The target is a DnaJ C-terminal domain-containing protein from Gammaproteobacteria.

Target sequence: PSPYGGDNGDLYLKIKFNHPDNIRVEGKDVFQTVDVAPWEAAMGGQITVNTPAGKVNVNVPKNSRTGTNLRLKGKGIPAKEPGDLYLSLNIVLPKINTDADIQAFEAFKSSFP

Starting minibinder: SEIEMVVKESNPERAARIVAEAFAELFGPEISLTIDAIDKNGKRYRITVGFEDGRIKAKLKEL

The two are predicted to dock like this:
């Protein structure tokens, strides 16, 4: 048992830290870049995302664009009043590897004006 | 990145470990932190925290 019965004390902390490249921190808010396929962004619906707060299901709005933020309240930097986590969508194209991939993209191209 | 916060803990090394554990849960176990702690009397400490073999390693230095 500690002889320190005191209510001593609070410490004021300045914290410098690193984080993965897909994370950006602004104040107490955390922004995580999430790569999504063009069809996920265009059609919308639920996707599962690995986040610092664990795996979550989030609803992607139809016709989302790169830069759309999906807010997870209270999941940012843990402080007396926590910040929020934002999932910042980044639309990425799949790689073309085979002739079948080319054919799929040609069909996609043909389906739109 | 850099943030400021107040914690209810008077021991700088223990405070740093609490923060490091929370941040490792949030950002992953390869996090490293440099924490400057200031107590109510203005006394200053620096705690460098890193991860080694899945364990938090902290080094305290009074400034």
């Amino acid at each position: 048992p500690s002889p320190y019965g005191g209510d001593n004390g609070d410490l004021y902390l300045k914290i410098k830290f690193n984080h993965p490249d897909n994370i950006r921190v602004e104040g107490k808010d955390v922004f995580q870049t999430v790569d999504v396929a063009p069809w996920e962004a265009a059609m919308g619906g639920q996707i599962t995302v690995n986040t610092p707060a664990g795996k979550v299901n989030v609803n992607v709005p139809k016709n989302s664009r790169t830069g759309t933020n999906l807010r997870l309240k209270g999941k940012g930097i843990p402080a007396k009043e926590p910040g929020d986590l934002y999932l910042s969508l980044n639309i990425v194209l799949p790689k073309i590897n085979t002739d079948a991939d080319i054919q799929a993209f040609e069909a996609f191209k043909s389906s739109f004006p | 990145s850099e943030i400021e916060m107040v914690v209810k803990e008077s021991n700088p090394e223990r405070a740093a470990r609490i923060v490091a554990e929370a941040f490792a849960e949030l950002f992953g176990p390869e996090i490293s932190l440099t924490i400057d702690a200031i107590d109510k009397n203005g006394k200053r400490y620096r705690i460098t925290v890193g991860f080694e073999d899945g364990r938090i390693k902290a080094k305290l230095k009074e400034l």

All structures and binding outcomes here are computational predictions, and none has been measured.

Q: Binder Leu26, on the first helix, rests against target Pro52 and Ile77. How does Leu26 to Arg fare?

A: It is disfavored by the calculation, so the starting design remains the incumbent, the best so far. The mutant has no reliable pose. A charged side chain probably suits this nonpolar patch poorly.

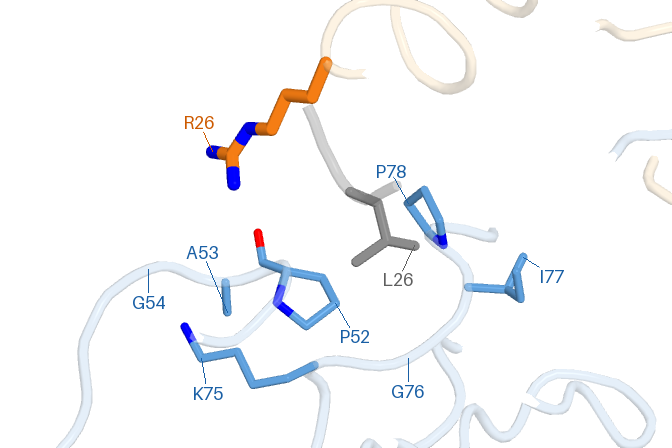
Leu26 to Arg, overlaid on the incumbent's pose near target Pro52 and Ile77, with the old side chain gray, the new one orange and target residues blue. Only one of the repeated predictions is pictured each time, with dashes for its possible hydrogen bonds; the text goes by what most predictions agree on, which may be fewer bonds.

Q: Binder Val6, in the first strand, touches target Asp10, and loop residue Ile31 touches target Phe17. What follows from Val6 to Thr with Ile31 to Val?

A: Predicted affinity is essentially unchanged, and the incumbent stays. Thr6 still meets target Asp10, Val31 only grazes target Phe17 and Asn18, and binder Leu26 picks up target Pro78. These conservative changes seem tolerated together.

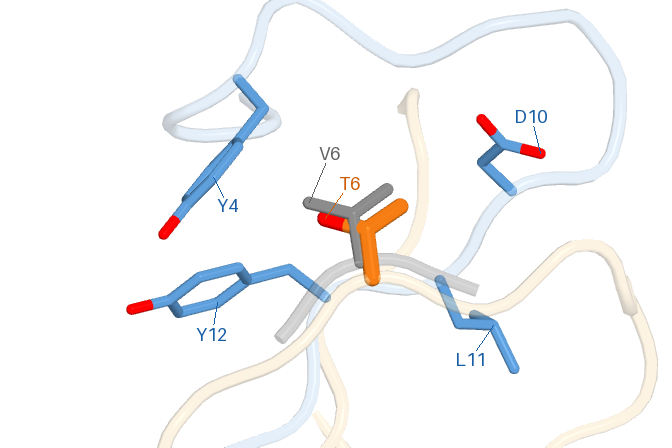
Val6 to Thr, with target Asp10, Leu11 and Tyr12.

Q: Binder Ile3 pairs its backbone with target Ile15 and nestles against Ile15, Phe17 and Ile77. In the second strand, Thr34 pairs with target Lys16, while Asp39 skims target Asp10 and Leu11. What about Ile3 to Lys, Thr34 to Ile and Asp39 to Glu?

A: This mutant is far less likely to bind, by the model, and cannot be placed with confidence. Putting lysine among hydrophobic residues is a plausible cause, though the three replacements are not separated.

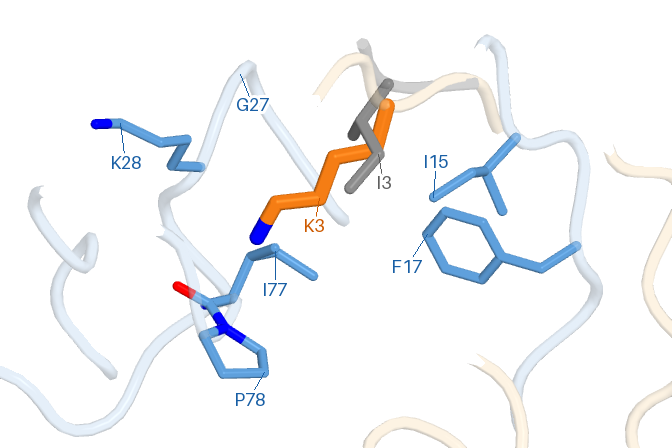
Ile3 to Lys, overlaid on the incumbent's pose beside target Ile15, Phe17 and Ile77.

Q: Binder Glu2 lies against target Lys16, Ser32 forms a backbone hydrogen bond with target Asn18, and Leu33 contacts target Phe17. How do Glu2 to Tyr, Ser32 to Asn and Leu33 to Tyr perform together?

A: They are expected to hurt greatly, and no dependable pose emerges. Losing an acid near lysine could matter, as could crowding target Phe17 with a larger ring.

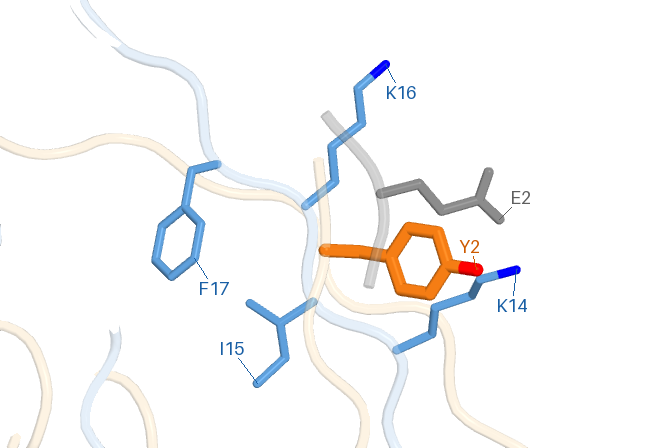
Glu2 to Tyr, near target Lys14 and Lys16.

Q: Binder Val6 touches target Asp10 and sits between residues that pair with the target's strand. What does Val6 to Pro do?

A: Predicted affinity increases, and this mutant becomes the incumbent. Pro6 lies against target Tyr12. Binder Met5 trades its side-chain contact with target Leu13 for Tyr4, and binder Val7 gains one with target Leu11. Proline often disrupts strands, but here its neighbors do the backbone pairing, so its ring may be free to stiffen the chain and stack on the tyrosine.

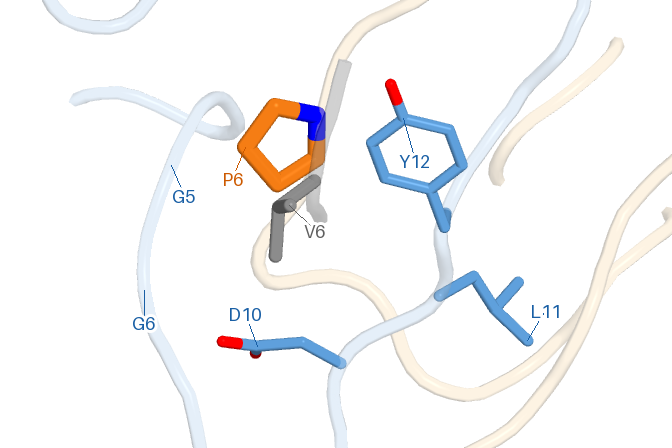
Val6 to Pro, with target Asp10, Leu11 and Tyr12.

Q: Binder Phe27, on the first helix, is surrounded by target Phe17, His19, Ile23, Val25, Val30 and Ile77. What is the effect of Phe27 to Ile?

A: The calculation strongly disfavors it and yields no trustworthy pose. Isoleucine is hydrophobic too, but is probably too small to fill the pocket. Its branching near the backbone also suits a helix less well.

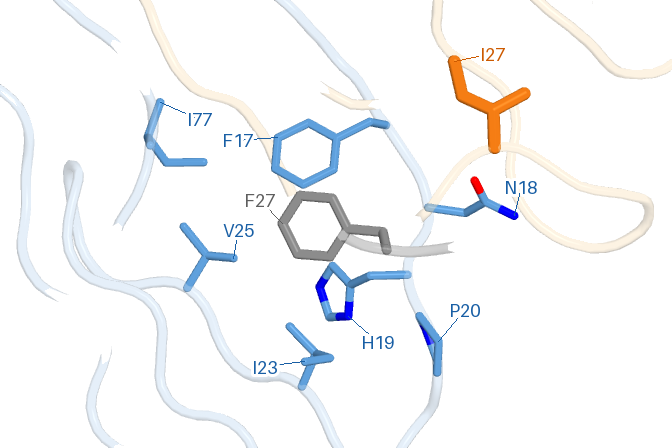
Phe27 to Ile, overlaid on the incumbent's pose among target Phe17, His19, Ile23, Val25 and Ile77.

Q: In the incumbent, binder Glu2 forms a salt bridge with target Lys14 and touches Lys16. Binder Met5 pairs with target Leu13 and contacts Tyr4 and Ile15. What happens with Glu2 to Asp and Met5 to Leu?

A: Predicted affinity decreases sharply, leaving the pose uncertain. Both replacements keep their chemical class, so reach or shape may be at fault, but this mutant cannot show at which position.

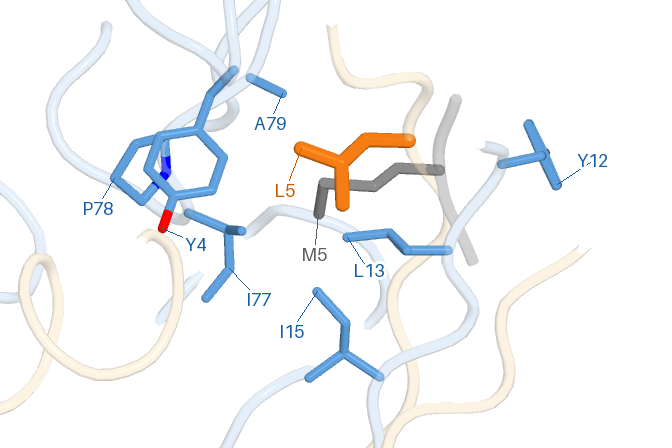
Met5 to Leu, near target Tyr4, Leu13 and Ile15.

Q: Binder Pro6 rests on target Tyr12, and Leu33 on target Phe17. How does the pair Pro6 to Ser and Leu33 to Ile compare?

A: It is computed to be unfavorable and is dropped. Ser6 only brushes target Tyr12 and its neighbors, and Ile33 scarcely reaches target Phe17, although binder Met5 regains target Leu13. Looser contact with either aromatic ring could explain the decline.

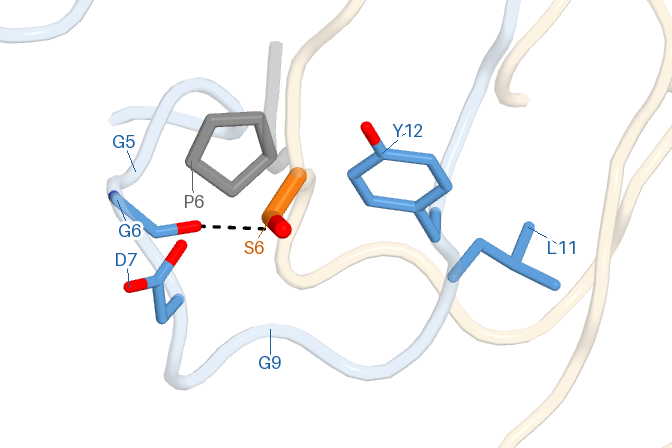
Pro6 to Ser, with target Asp7, Gly9, Leu11 and Tyr12.

Q: Binder Glu2 reaches target Lys14 and Lys16. What does Glu2 to Asp do alone?

A: It is expected to hurt severely, with no reliable pose. This replacement is therefore enough to account for the earlier loss alongside Met5 to Leu. Charge alone does not suffice: aspartate may be too short to reach the lysines well, and it is a poorer strand former.

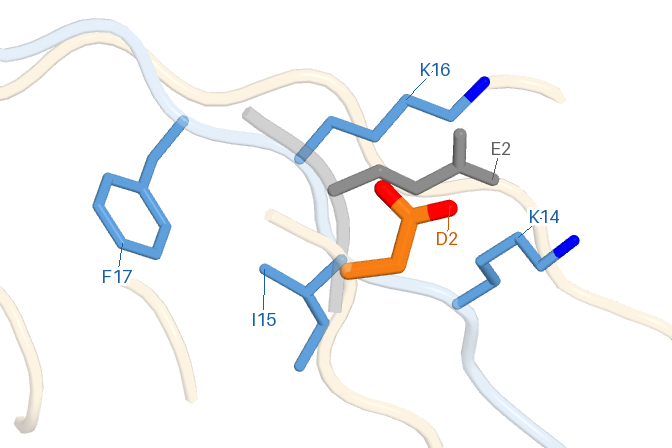
Glu2 to Asp, near target Lys14 and Lys16.

Q: Binder Ile3 now contacts target Ile15 and Ile77, and Leu26 contacts target Ile77. What comes of Ile3 to Val with Leu26 to Met?

A: The calculation favors the pair, making it the new incumbent. Val3 keeps the backbone pairing with target Ile15 and touches Phe17 and Ile77. Met26 spreads across target Pro52, Gly76 and Pro78, while binder Phe27 loses target Val25. Flexible, uncharged methionine may fit this patch as arginine could not, but either replacement might supply the gain.

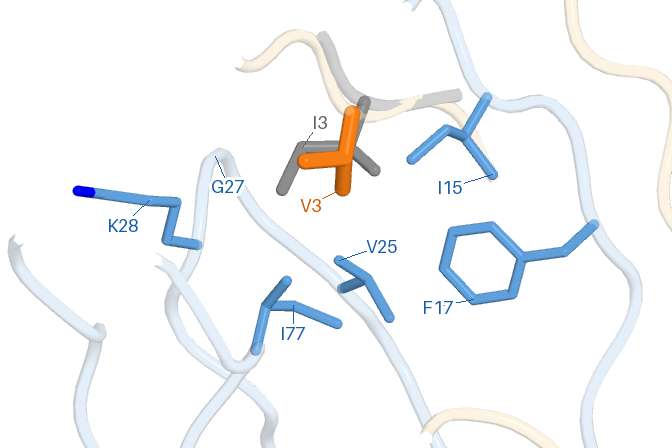
Ile3 to Val, beside target Ile15, Phe17 and Ile77.

Q: Binder Met5 pairs with target Leu13 and touches Ile15, while Ile38, in the second strand, pairs with target Tyr12. How do Met5 to Leu and Ile38 to Gln fare?

A: This mutant is more likely to bind, by the model, and takes over as incumbent. Both backbone pairings persist, and Leu5 adds target Lys28, though binder Ser32 loses a backbone bond to target Asn18. Leucine appears acceptable with Glu2 intact. These small contact changes do not clearly explain the gain or assign it to either replacement.

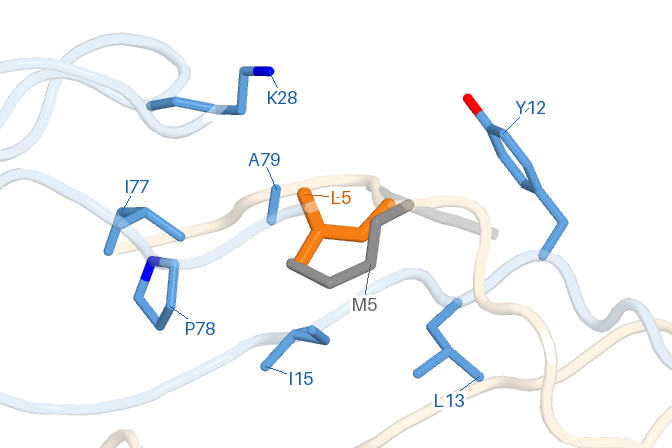
Met5 to Leu, with target Leu13, Ile15 and Lys28.

Q: Binder Pro6 still sits against target Tyr12. What about Pro6 to Asp?

A: The calculation finds little difference, so proline stays. Asp6 makes a backbone hydrogen bond with target Gly5 and touches Gly6, but lies near the like charge of target Asp7. Binder Leu5 also loses target Lys28. Gains and losses may cancel, and proline is evidently not essential here.

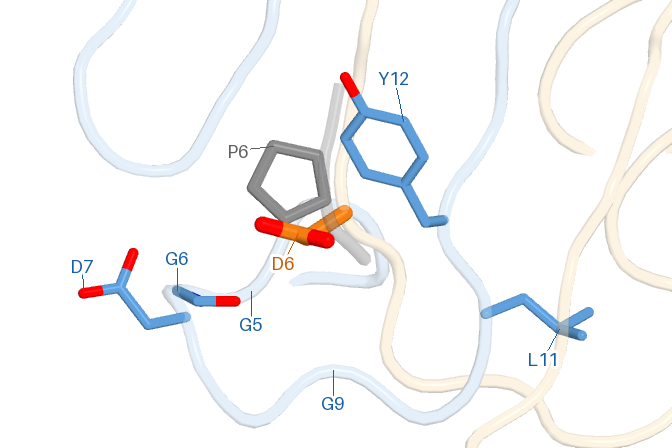
Pro6 to Asp, near target Gly5, Gly6, Asp7 and Tyr12.

Q: Binder Ile35, in the second strand, lies on target Leu13 and Ile15, and loop residue Lys40 grazes target Asp10. What results from Ile35 to Thr with Lys40 to Ala?

A: The pair is computed to be highly unfavorable, and its pose is unresolved. A smaller, polar residue against two aliphatic side chains is the likelier culprit, though losing a positive charge near target Asp10 could contribute.

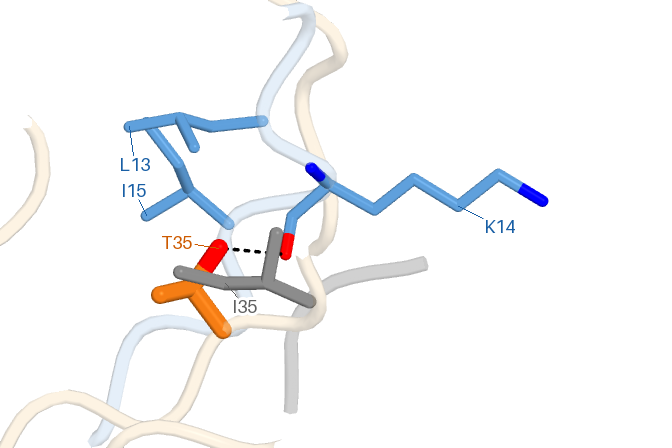
Ile35 to Thr, beside target Leu13 and Ile15.

Q: Binder Leu33 contacts target Phe17, and Lys40 is at the fringe of target Asp10. How do Leu33 to Lys and Lys40 to Leu perform?

A: Predicted affinity drops steeply, and no convincing pose is found. Lysine is probably a poor partner for this hydrophobic site. Tyrosine, isoleucine and lysine at binder position 33 have all appeared in disfavored mutants, suggesting that leucine's shape matters, but each came with other replacements.

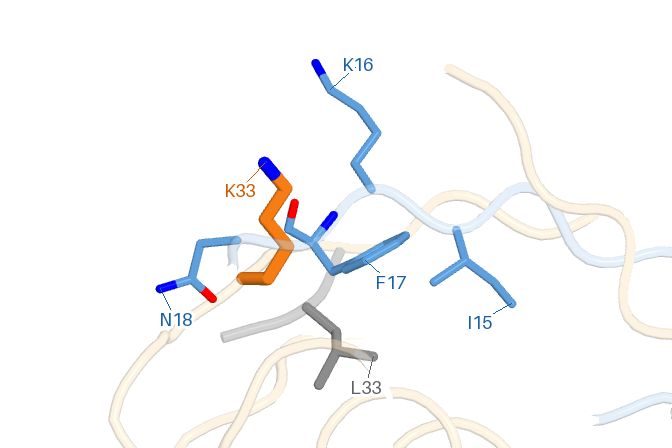
Leu33 to Lys, overlaid on the incumbent's pose near target Ile15 and Phe17.

Q: Binder Ser1 pairs with target Phe17, touches Phe17 and Val25, and hydrogen bonds to target His19. What does Ser1 to Leu do?

A: The model makes binding much less likely and offers no secure pose. Leucine has no hydroxyl to offer the histidine and may be too bulky, despite the hydrophobic neighbors.

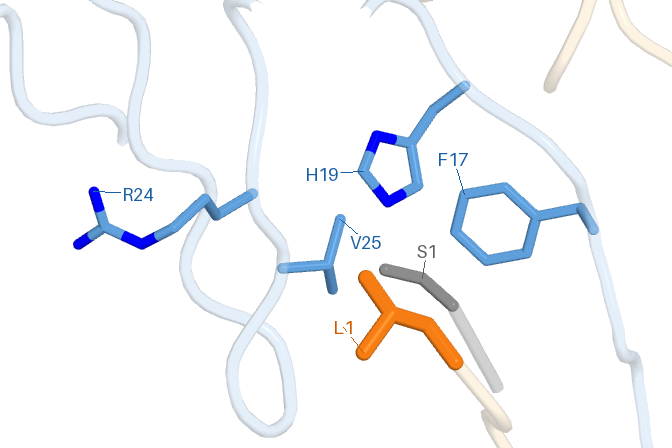
Ser1 to Leu, with target Phe17, His19 and Val25.

Q: In the binder's first loop, Lys8 skims target Gly9 and Asp10, and Ser10 skims target Leu11. Helix residue Ala22 just reaches target Pro78. What follows from Lys8 to Asp, Ser10 to Lys and Ala22 to Glu?

A: Together they are expected to help, and all three are kept. Asp8 hydrogen bonds to the backbone of target Pro3 and Gly5, despite the nearby like charge of target Asp10. Lys10 lies against that aspartate, and binder Glu9 gains a backbone hydrogen bond with it. Glu22 touches and hydrogen bonds to target Tyr4. The group appears to secure the target's N-terminal loop, though the individual contributions are unknown.

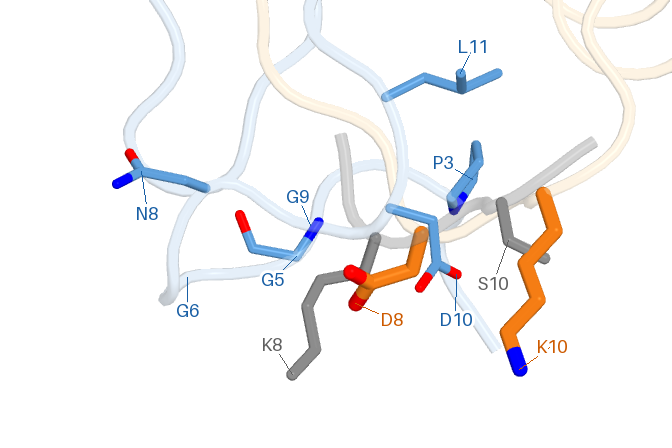
Lys8 to Asp and Ser10 to Lys, with target Pro3, Gly5 and Asp10.

This mutant is the best overall, with a confidently modelled interface and far better predicted binding than the start. It carries Ile3 to Val, Met5 to Leu, Val6 to Pro, Lys8 to Asp, Ser10 to Lys, Ala22 to Glu, Leu26 to Met and Ile38 to Gln.

Final sequence: SEVELPVDEKNPERAARIVAEEFAEMFGPEISLTIDAQDKNGKRYRITVGFEDGRIKAKLKEL

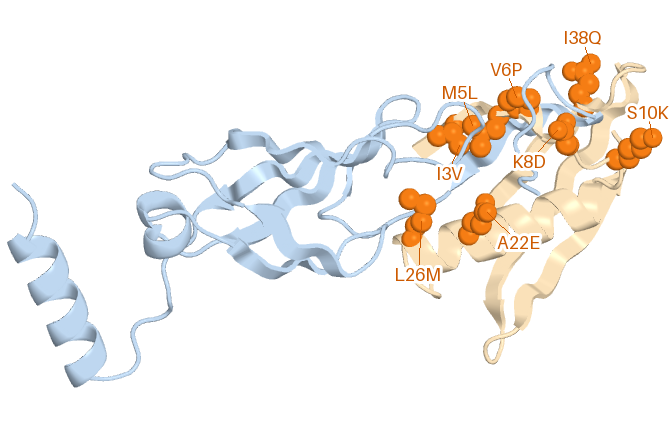
The final complex, with the target pale blue, the binder pale orange and side chains that differ from the start as orange spheres.

For this target, the predictions favor a binder whose two strands pair with the stretch from target Asp10 to Asn18 while a helix covers the adjoining hydrophobic surface. Around target Leu13, Ile15, Phe17 and Ile77, they favor aliphatic residues at binder positions 3, 5, 33 and 35, and aromatic ones at 23 and 27. Binder position 26 suits a nonpolar chain such as methionine against target Pro52 and Pro78.

At the edges, the predictions favor a small hydrogen-bonding residue at binder position 1 and glutamate at 2, near the target's lysines. Proline or aspartate serves at binder position 6, and Asp8, Lys10 and Glu22 together engage the target's N-terminal loop.

The clearest things to avoid in the binder, each tested alone, are bulk at Ser1, shortening Glu2, arginine at 26 and shrinking Phe27. Combined replacements also argue, less directly, against charged or polar residues at 3, 33 and 35.